# Mutating a minibinder against a YbjN domain-containing protein

The target is a YbjN domain-containing protein from Phnomibacter.

Target sequence: MKYIFYILLLLLPASMQAQTKTETAKPGKLSSLIGKTGYEFTKTDGDIYVTKVEGKHNKEIYLIATESEGMVVLFSIVQEKAGATISVQQMKQLMKLALDLDRIKVGLDDEDETLMVRVDFSSRTLDAQELTEGLDQIGVAADEAYAIIQKK

Starting binder sequence: RRRRLRKFLRALRRALRIFLRKIRKEKDDNDDDDDDDRREAKRLARFRRALGRIYRRAENGDDDFDDFDFFD

Predicted structure:
């Protein structure tokens, strides 16, 4: 019984042992959790995952999930170069939104003032429920930020 | 470490911006037939490859992404 299990375990990766280093390395935390979230992600060649969701105002919201340097980061771009066009009133609304969100950061990037939303987790403590909540919250935050900057 | 993470995430953000810009431009120019699904799959595949290039460069300890052509 136990030996049959060990034999099957050893035979399973026989043809793949030479082609994958990741089988001998433990999977990253994100890769072990992402399939439990209910989102349909497209995986890249690394620990970067992409999905598209539909919000109430923005019908095409792309969410990025990645893991690097002991952090899991979720982010989305709301509008490229939005800092050039947002008004003081819209900025105030975005700041109020950021304070109301449970864990999501809202901001302009330092390169070209693209408006984005982001959340970071420690890889060590993250679980599937928290990751799912973070993805839900990023999607909502991206859509709400979009709605704010569409209102002139 | 934090600097390396910051540069990595900036590269991912740049790749996503380029991807979104291409989607918007191609929707403005296209007709609305079955080719939309095939074009979307092709754009997504290019995006996935660009992200993979960024990941591999970061995995090798590199933190310079400024002159890196992610999309070929």

All structures and outcomes here are computed predictions, and none has been tested by experiment.

## Design 1: Leu16 and Arg39

With phenylalanine in place of Leu16 and alanine in place of Arg39, the binder's hold on the target is predicted to loosen. Leu16, in the binder's first helix, rests on the target's strand residues Ile64, Phe75 and Ile77. Phenylalanine also reaches Tyr62 and Ser76, while position 39 has no lasting contact in either form. The binder's Arg48 loses its hydrogen bond to the backbone of target Lys43. The ring may be too bulky, but neither mutation is tested alone. The starting design remains the current lead.

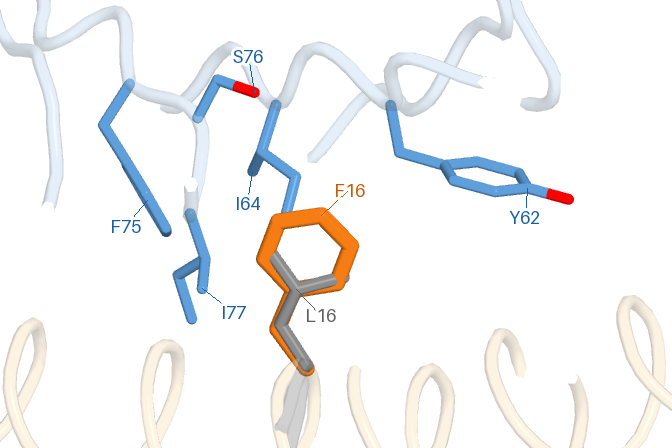
Phenylalanine in place of Leu16, with the old side chain in gray, the new in orange, and target residues Tyr62, Ile64, Phe75, Ser76 and Ile77 in blue. Throughout, dashed lines are the polar contacts of just the one model drawn; some don't hold up in repeat predictions, and the text doesn't count them.

## Design 2: Arg14

Between the current lead and a variant with alanine in place of Arg14, the better predicted binder is the lead, by a wide margin. Arg14, in the first helix, lies against the target's loop residue Glu111 and forms a salt bridge with it. Alanine can do neither. The binder's Arg10 picks up a bridge to Glu111 and its Arg4 meets target Glu69, apparently without compensating, and the Arg48 hydrogen bond is lost again.

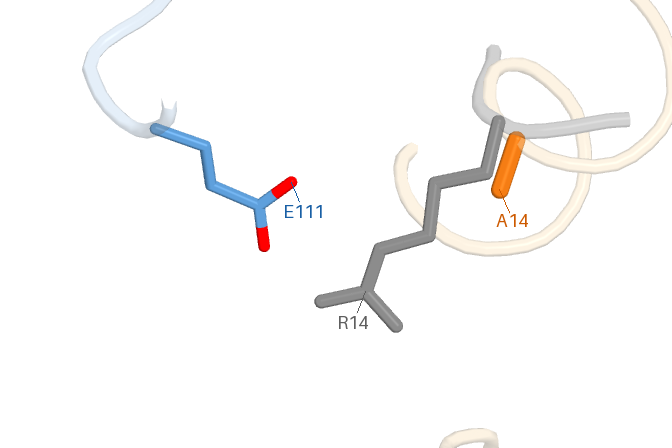
Alanine in place of Arg14, beside target Glu111.

## Design 3: Leu9 and Leu12

Consider phenylalanine in place of Leu9 together with isoleucine in place of Leu12, a pair that worsens predicted binding. Both sit in the first helix, facing the target's strands. Phe9 keeps leucine's contact with target Val73 and adds Thr66, while Ile12 retains Ile48, Thr66 and Phe75. Elsewhere, the binder's Arg17 stops packing against target Glu80. These small shifts do not clearly explain the decline or assign it to either mutation.

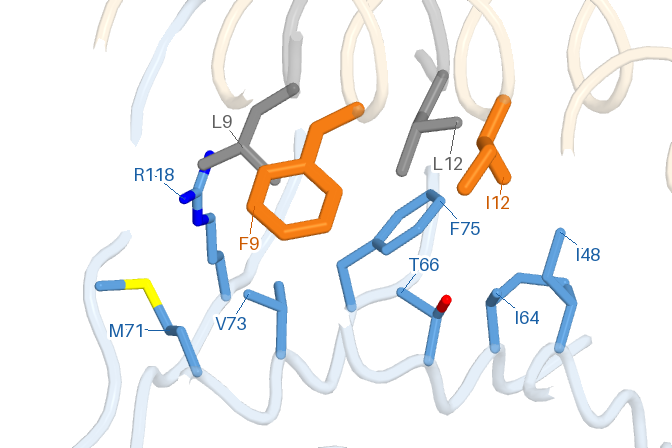
Phenylalanine in place of Leu9 and isoleucine in place of Leu12, among target residues including Ile48, Thr66, Val73 and Phe75.

## Design 4: Arg13 and Tyr55

With asparagine in place of Arg13 and arginine in place of Tyr55, the predicted hold weakens sharply. In the current lead, Arg13 forms a salt bridge with target Asp109 and leans on Met116. Tyr55, in the second helix, covers target Gly46, Asp47 and Ile48. The variant has no reliably modelled position on the target, so its contacts cannot be read. Losing either the charge pair or the ring could be responsible.

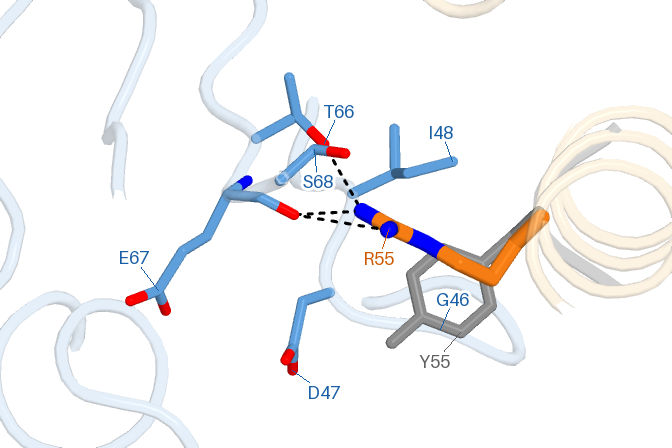
Arginine in place of Tyr55, near target residues including Gly46, Asp47 and Ile48.

## Design 5: Leu51

Of the current lead and a variant with asparagine in place of Leu51, the lead is expected to bind far better. Leu51 extends from the second helix onto the target's Thr44 and Ile48. With asparagine, no dependable bound arrangement emerges. A polar amide is probably a poor substitute for the hydrocarbon that covers this patch, although side-chain shape may matter too.

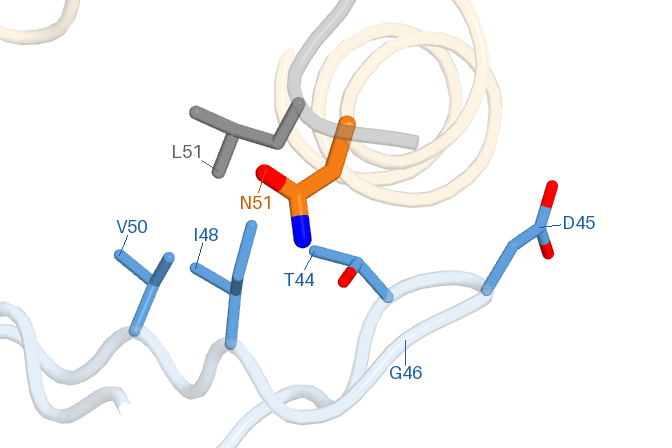
Asparagine in place of Leu51, overlaid on the earlier design's pose near target Thr44, Ile48 and Val50.

## Design 6: Tyr55

Consider isoleucine in place of Tyr55, which greatly worsens predicted binding. Where tyrosine lies across target Gly46, Asp47 and Ile48, the new contacts are unknown because the binder's placement becomes uncertain. Changing position 55 is thus enough to unsettle the modelled complex. A flat ring plausibly covers this stretch better than either branched isoleucine or the flexible arginine of design 4.

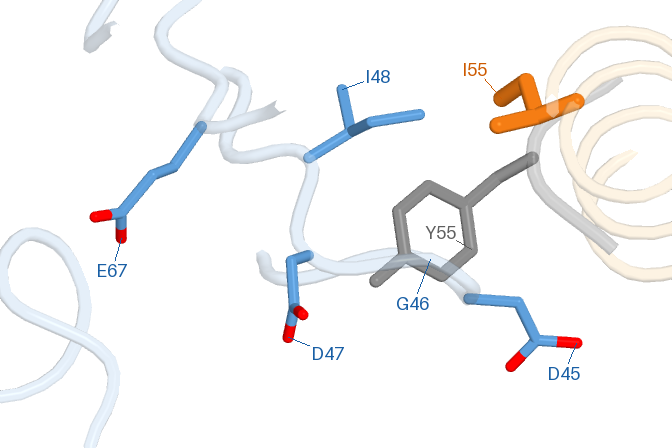
Isoleucine in place of Tyr55, near target residues including Gly46, Asp47 and Ile48.

## Design 7: Leu12

With valine in place of Leu12, the predicted hold stays about the same. The shorter side chain lets go of target Thr66 but still meets Ile48 and Phe75, which suggests that these hydrophobic partners are the ones that matter. Tolerance of a branched residue here casts some suspicion on Phe9 in design 3, without settling the question. The current lead is kept.

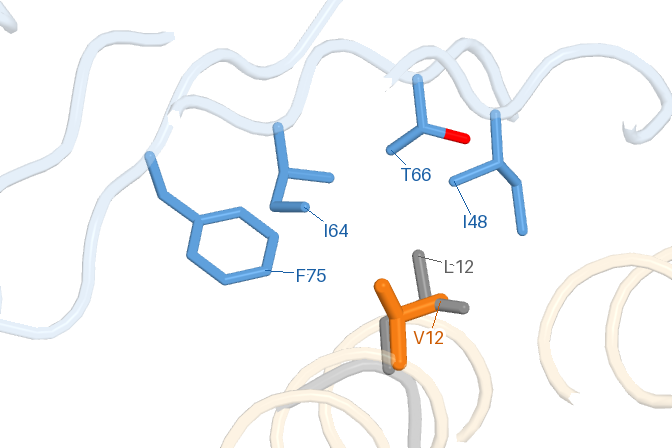
Valine in place of Leu12, with target Ile48, Ile64, Thr66 and Phe75.

## Design 8: Leu5

Of the current lead and a variant with methionine in place of Leu5, neither is clearly the better predicted binder. Near the start of the first helix, both side chains touch the target's Ser68, Glu69 and Met71. Flexible, nonpolar methionine seems to fill the same role as leucine, and the mutation is not carried forward.

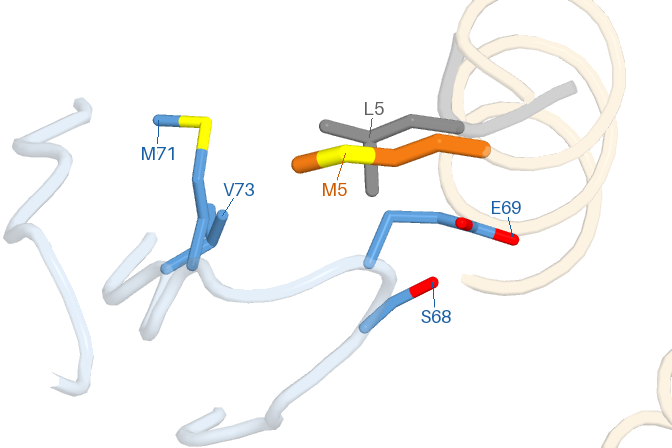
Methionine in place of Leu5, with target Ser68, Glu69, Met71 and Val73.

## Design 9: Leu51

Consider isoleucine in place of Leu51, which makes predicted binding much worse. Leucine's fit against target Thr44 and Ile48 gives way to a complex that cannot be modelled with confidence. Isoleucine matches leucine in size and hydrophobicity, but branches closer to the backbone and is less favorable in helices. Taken with the asparagine result, this suggests that the position needs leucine's shape as well as its nonpolar character.

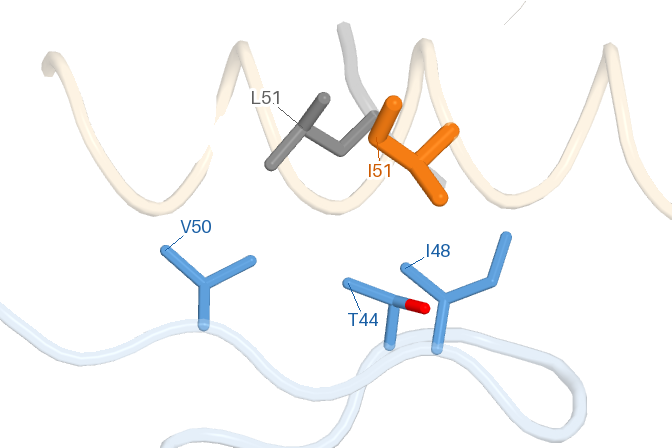
Isoleucine in place of Leu51, near target Thr44, Ile48 and Val50.

## Design 10: Arg14

With lysine in place of Arg14, the binder's grip is predicted to loosen, though less than with alanine. Lysine keeps the positive charge, yet only grazes target Glu111 and forms no salt bridge. The binder's Arg48 again loses its hydrogen bond. Arginine's longer reach and broad guanidinium group probably engage the glutamate in a way that charge alone cannot.

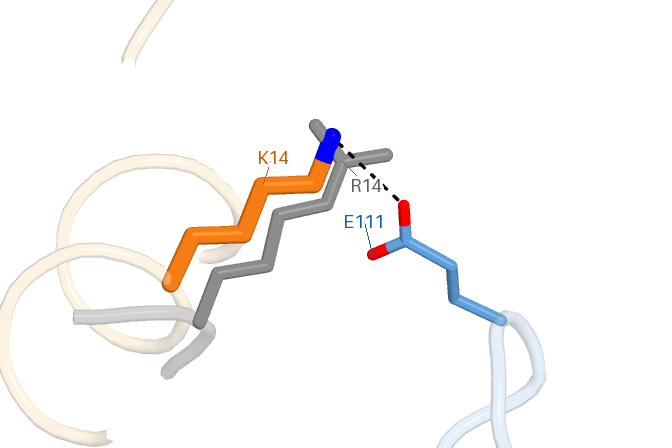
Lysine in place of Arg14, beside target Glu111.

## Design 11: Arg48

Between the current lead and a variant with alanine in place of Arg48, the better predicted binder is the variant. Arg48, in the second helix, lies along the target's Thr42 and Thr44 and hydrogen bonds to the backbone of Lys43. Alanine keeps only Thr44, so the contacts do not explain the gain; it may stabilize the helix or spare the cost of immobilizing a long side chain. The loss of this hydrogen bond now looks an unlikely cause of the earlier declines. This design becomes the current lead.

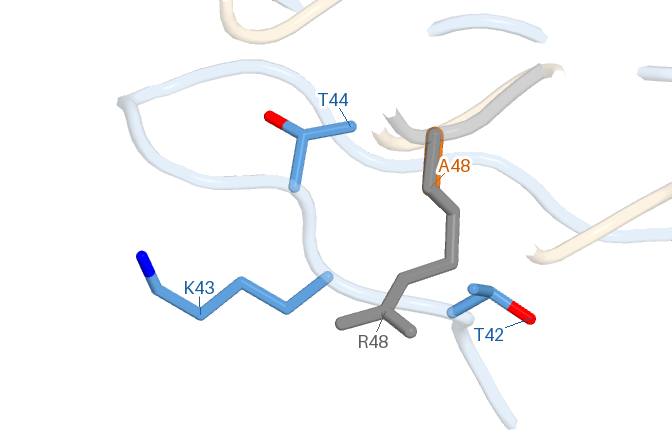
Alanine in place of Arg48, beside target Thr42, Lys43 and Thr44.

## Design 12: Arg10

Consider serine in place of Arg10, which lowers predicted binding. Arg10, in the first helix, pairs with target Asp110 and lies against Glu111. Serine offers a hydrogen bond to Glu111 but no salt bridge, and the binder's Arg13 shifts its packing from target Asp109 to Phe75. A short, neutral side chain appears to serve this acidic loop less well, and Arg10 stays.

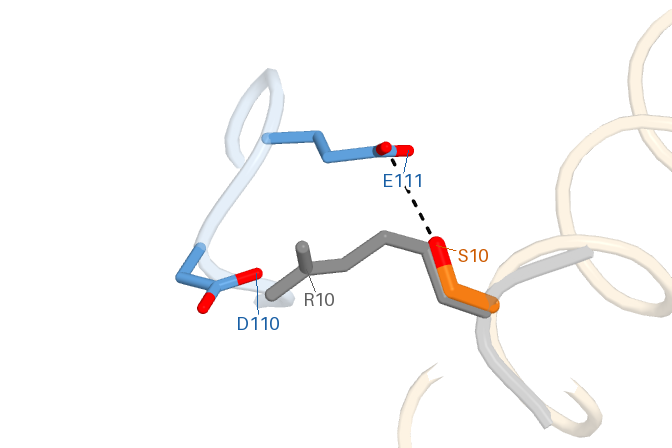
Serine in place of Arg10, beside target Asp110 and Glu111.

## Design 13: Gly52

With serine in place of Gly52, the binder's hold is predicted to tighten. Glycine, in the second helix, only brushes the target's Thr44 and Asp45. Serine settles against Asp45 and hydrogen bonds to its backbone. A small polar side chain seems well suited to this gap, and replacing glycine may also steady the helix. Ser52 joins Ala48 in the current lead.

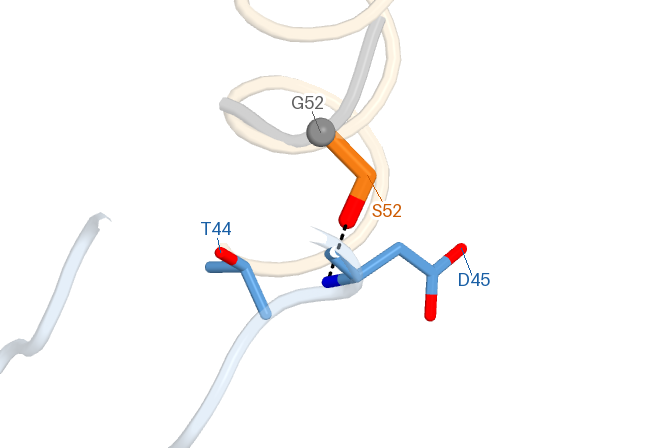
Serine in place of Gly52, beside target Thr44 and Asp45.

## Design 14: Leu44

Of the current lead and a variant with phenylalanine in place of Leu44, the lead is expected to bind better. Leu44, in the second helix, makes light contact with target Thr42 and Tyr62. Phenylalanine presses on both and reaches Val50, while the binder's neighboring Phe47 loses target Ile64. The larger ring may crowd the interface, so added contact need not mean a better fit.

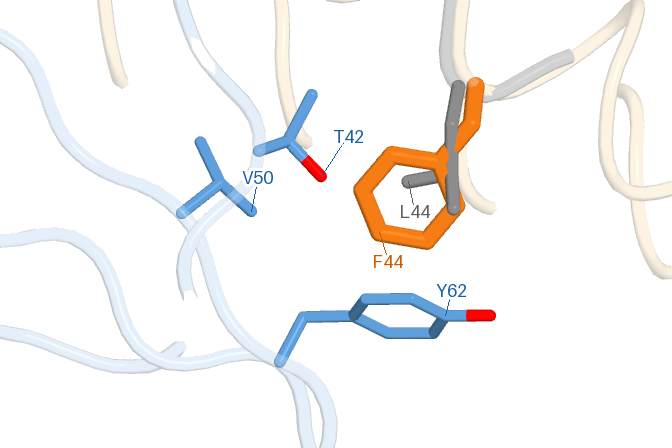
Phenylalanine in place of Leu44, with target Thr42, Val50 and Tyr62.

## Design 15: Arg1 and Phe8

Consider serine in place of Arg1 together with tyrosine in place of Phe8, a pair that improves predicted binding. Arg1, at the binder's tip, has no stable partner, whereas Ser1 hydrogen bonds through its backbone to target Glu69. In the first helix, Phe8 touches target Ile48 and Ser68; tyrosine keeps Ser68 and trades Ile48 for Thr66, to which it also hydrogen bonds. Either new bond could help, and the credit cannot be divided. Both mutations enter the current lead.

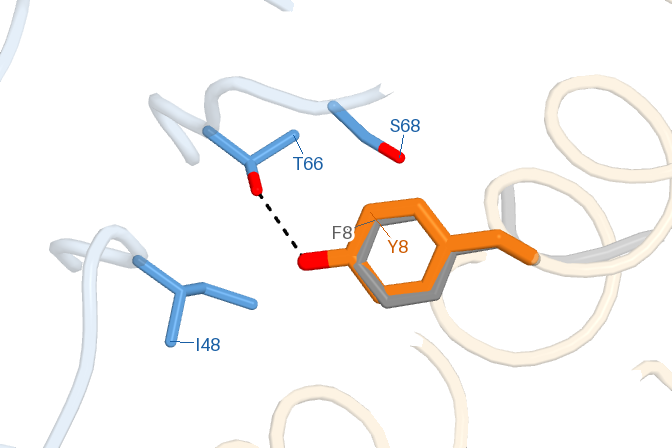
Tyrosine in place of Phe8, with target Ile48, Thr66 and Ser68.

## Design 16: Leu44

With asparagine in place of Leu44, the predicted hold is essentially unchanged. Asparagine gives up leucine's contacts with target Thr42 and Tyr62. The binder's Arg13 gains a salt bridge to target Glu111, while its Glu40 loses one to target Lys52, Arg17 leaves Thr114, and Phe47 leaves Ile64. Since that last contact also disappears in design 14, bulk is the likelier explanation for phenylalanine's cost. Leu44 is retained.

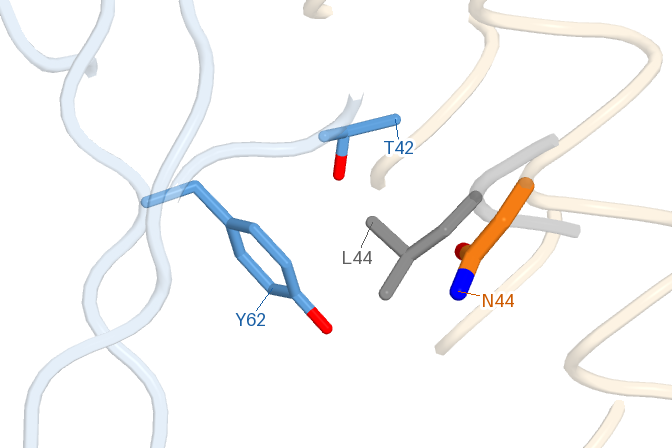
Asparagine in place of Leu44, near target Thr42 and Tyr62.

## What this target wants from a binder

The best design is design 15, which carries Ser1, Tyr8, Ala48 and Ser52. It is predicted to bind far better than the starting design, with a confidently modelled interface.

Final binder sequence: SRRRLRKYLRALRRALRIFLRKIRKEKDDNDDDDDDDRREAKRLARFARALSRIYRRAENGDDDFDDFDFFD

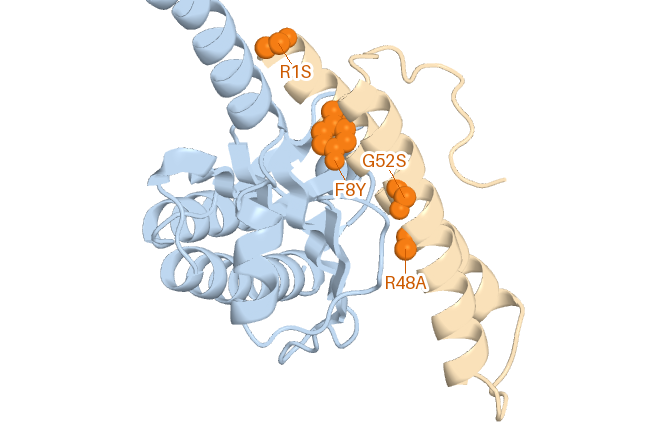
The final complex, with the target in pale blue, the binder in pale orange and the side chains that differ from the start as orange spheres.

The predictions favor a nonpolar helical face over the target's strands. Binder Leu9, Leu12, Leu16 and Phe47 cover target Ile48, Val50, Ile64, Val73, Phe75 and Ile77, with Phe19, Leu20 and Ile23 on Tyr62. The binder's Leu51 and Tyr55, around target Ile48, appear especially demanding, whereas position 5 accepts methionine and position 12 valine.

Facing the target's acidic stretch from Asp109 to Asp112, the predictions favor arginine, most clearly at binder position 14 and also at 10. Arg13 and Arg17 bridge to the same stretch, though neither is tested alone. Beside the target loop from Thr42 to Asp45, small residues do well: alanine at binder position 48 and serine at 52. Ser1 and Tyr8 are favored as a pair.

The changes to avoid, on these predictions, are shortening Arg10 or Arg14, replacing Leu51 or Tyr55 even with hydrophobic isoleucine, and introducing phenylalanine at position 44. Phenylalanine at 9 or 16 also warrants caution, although each is seen only alongside another mutation.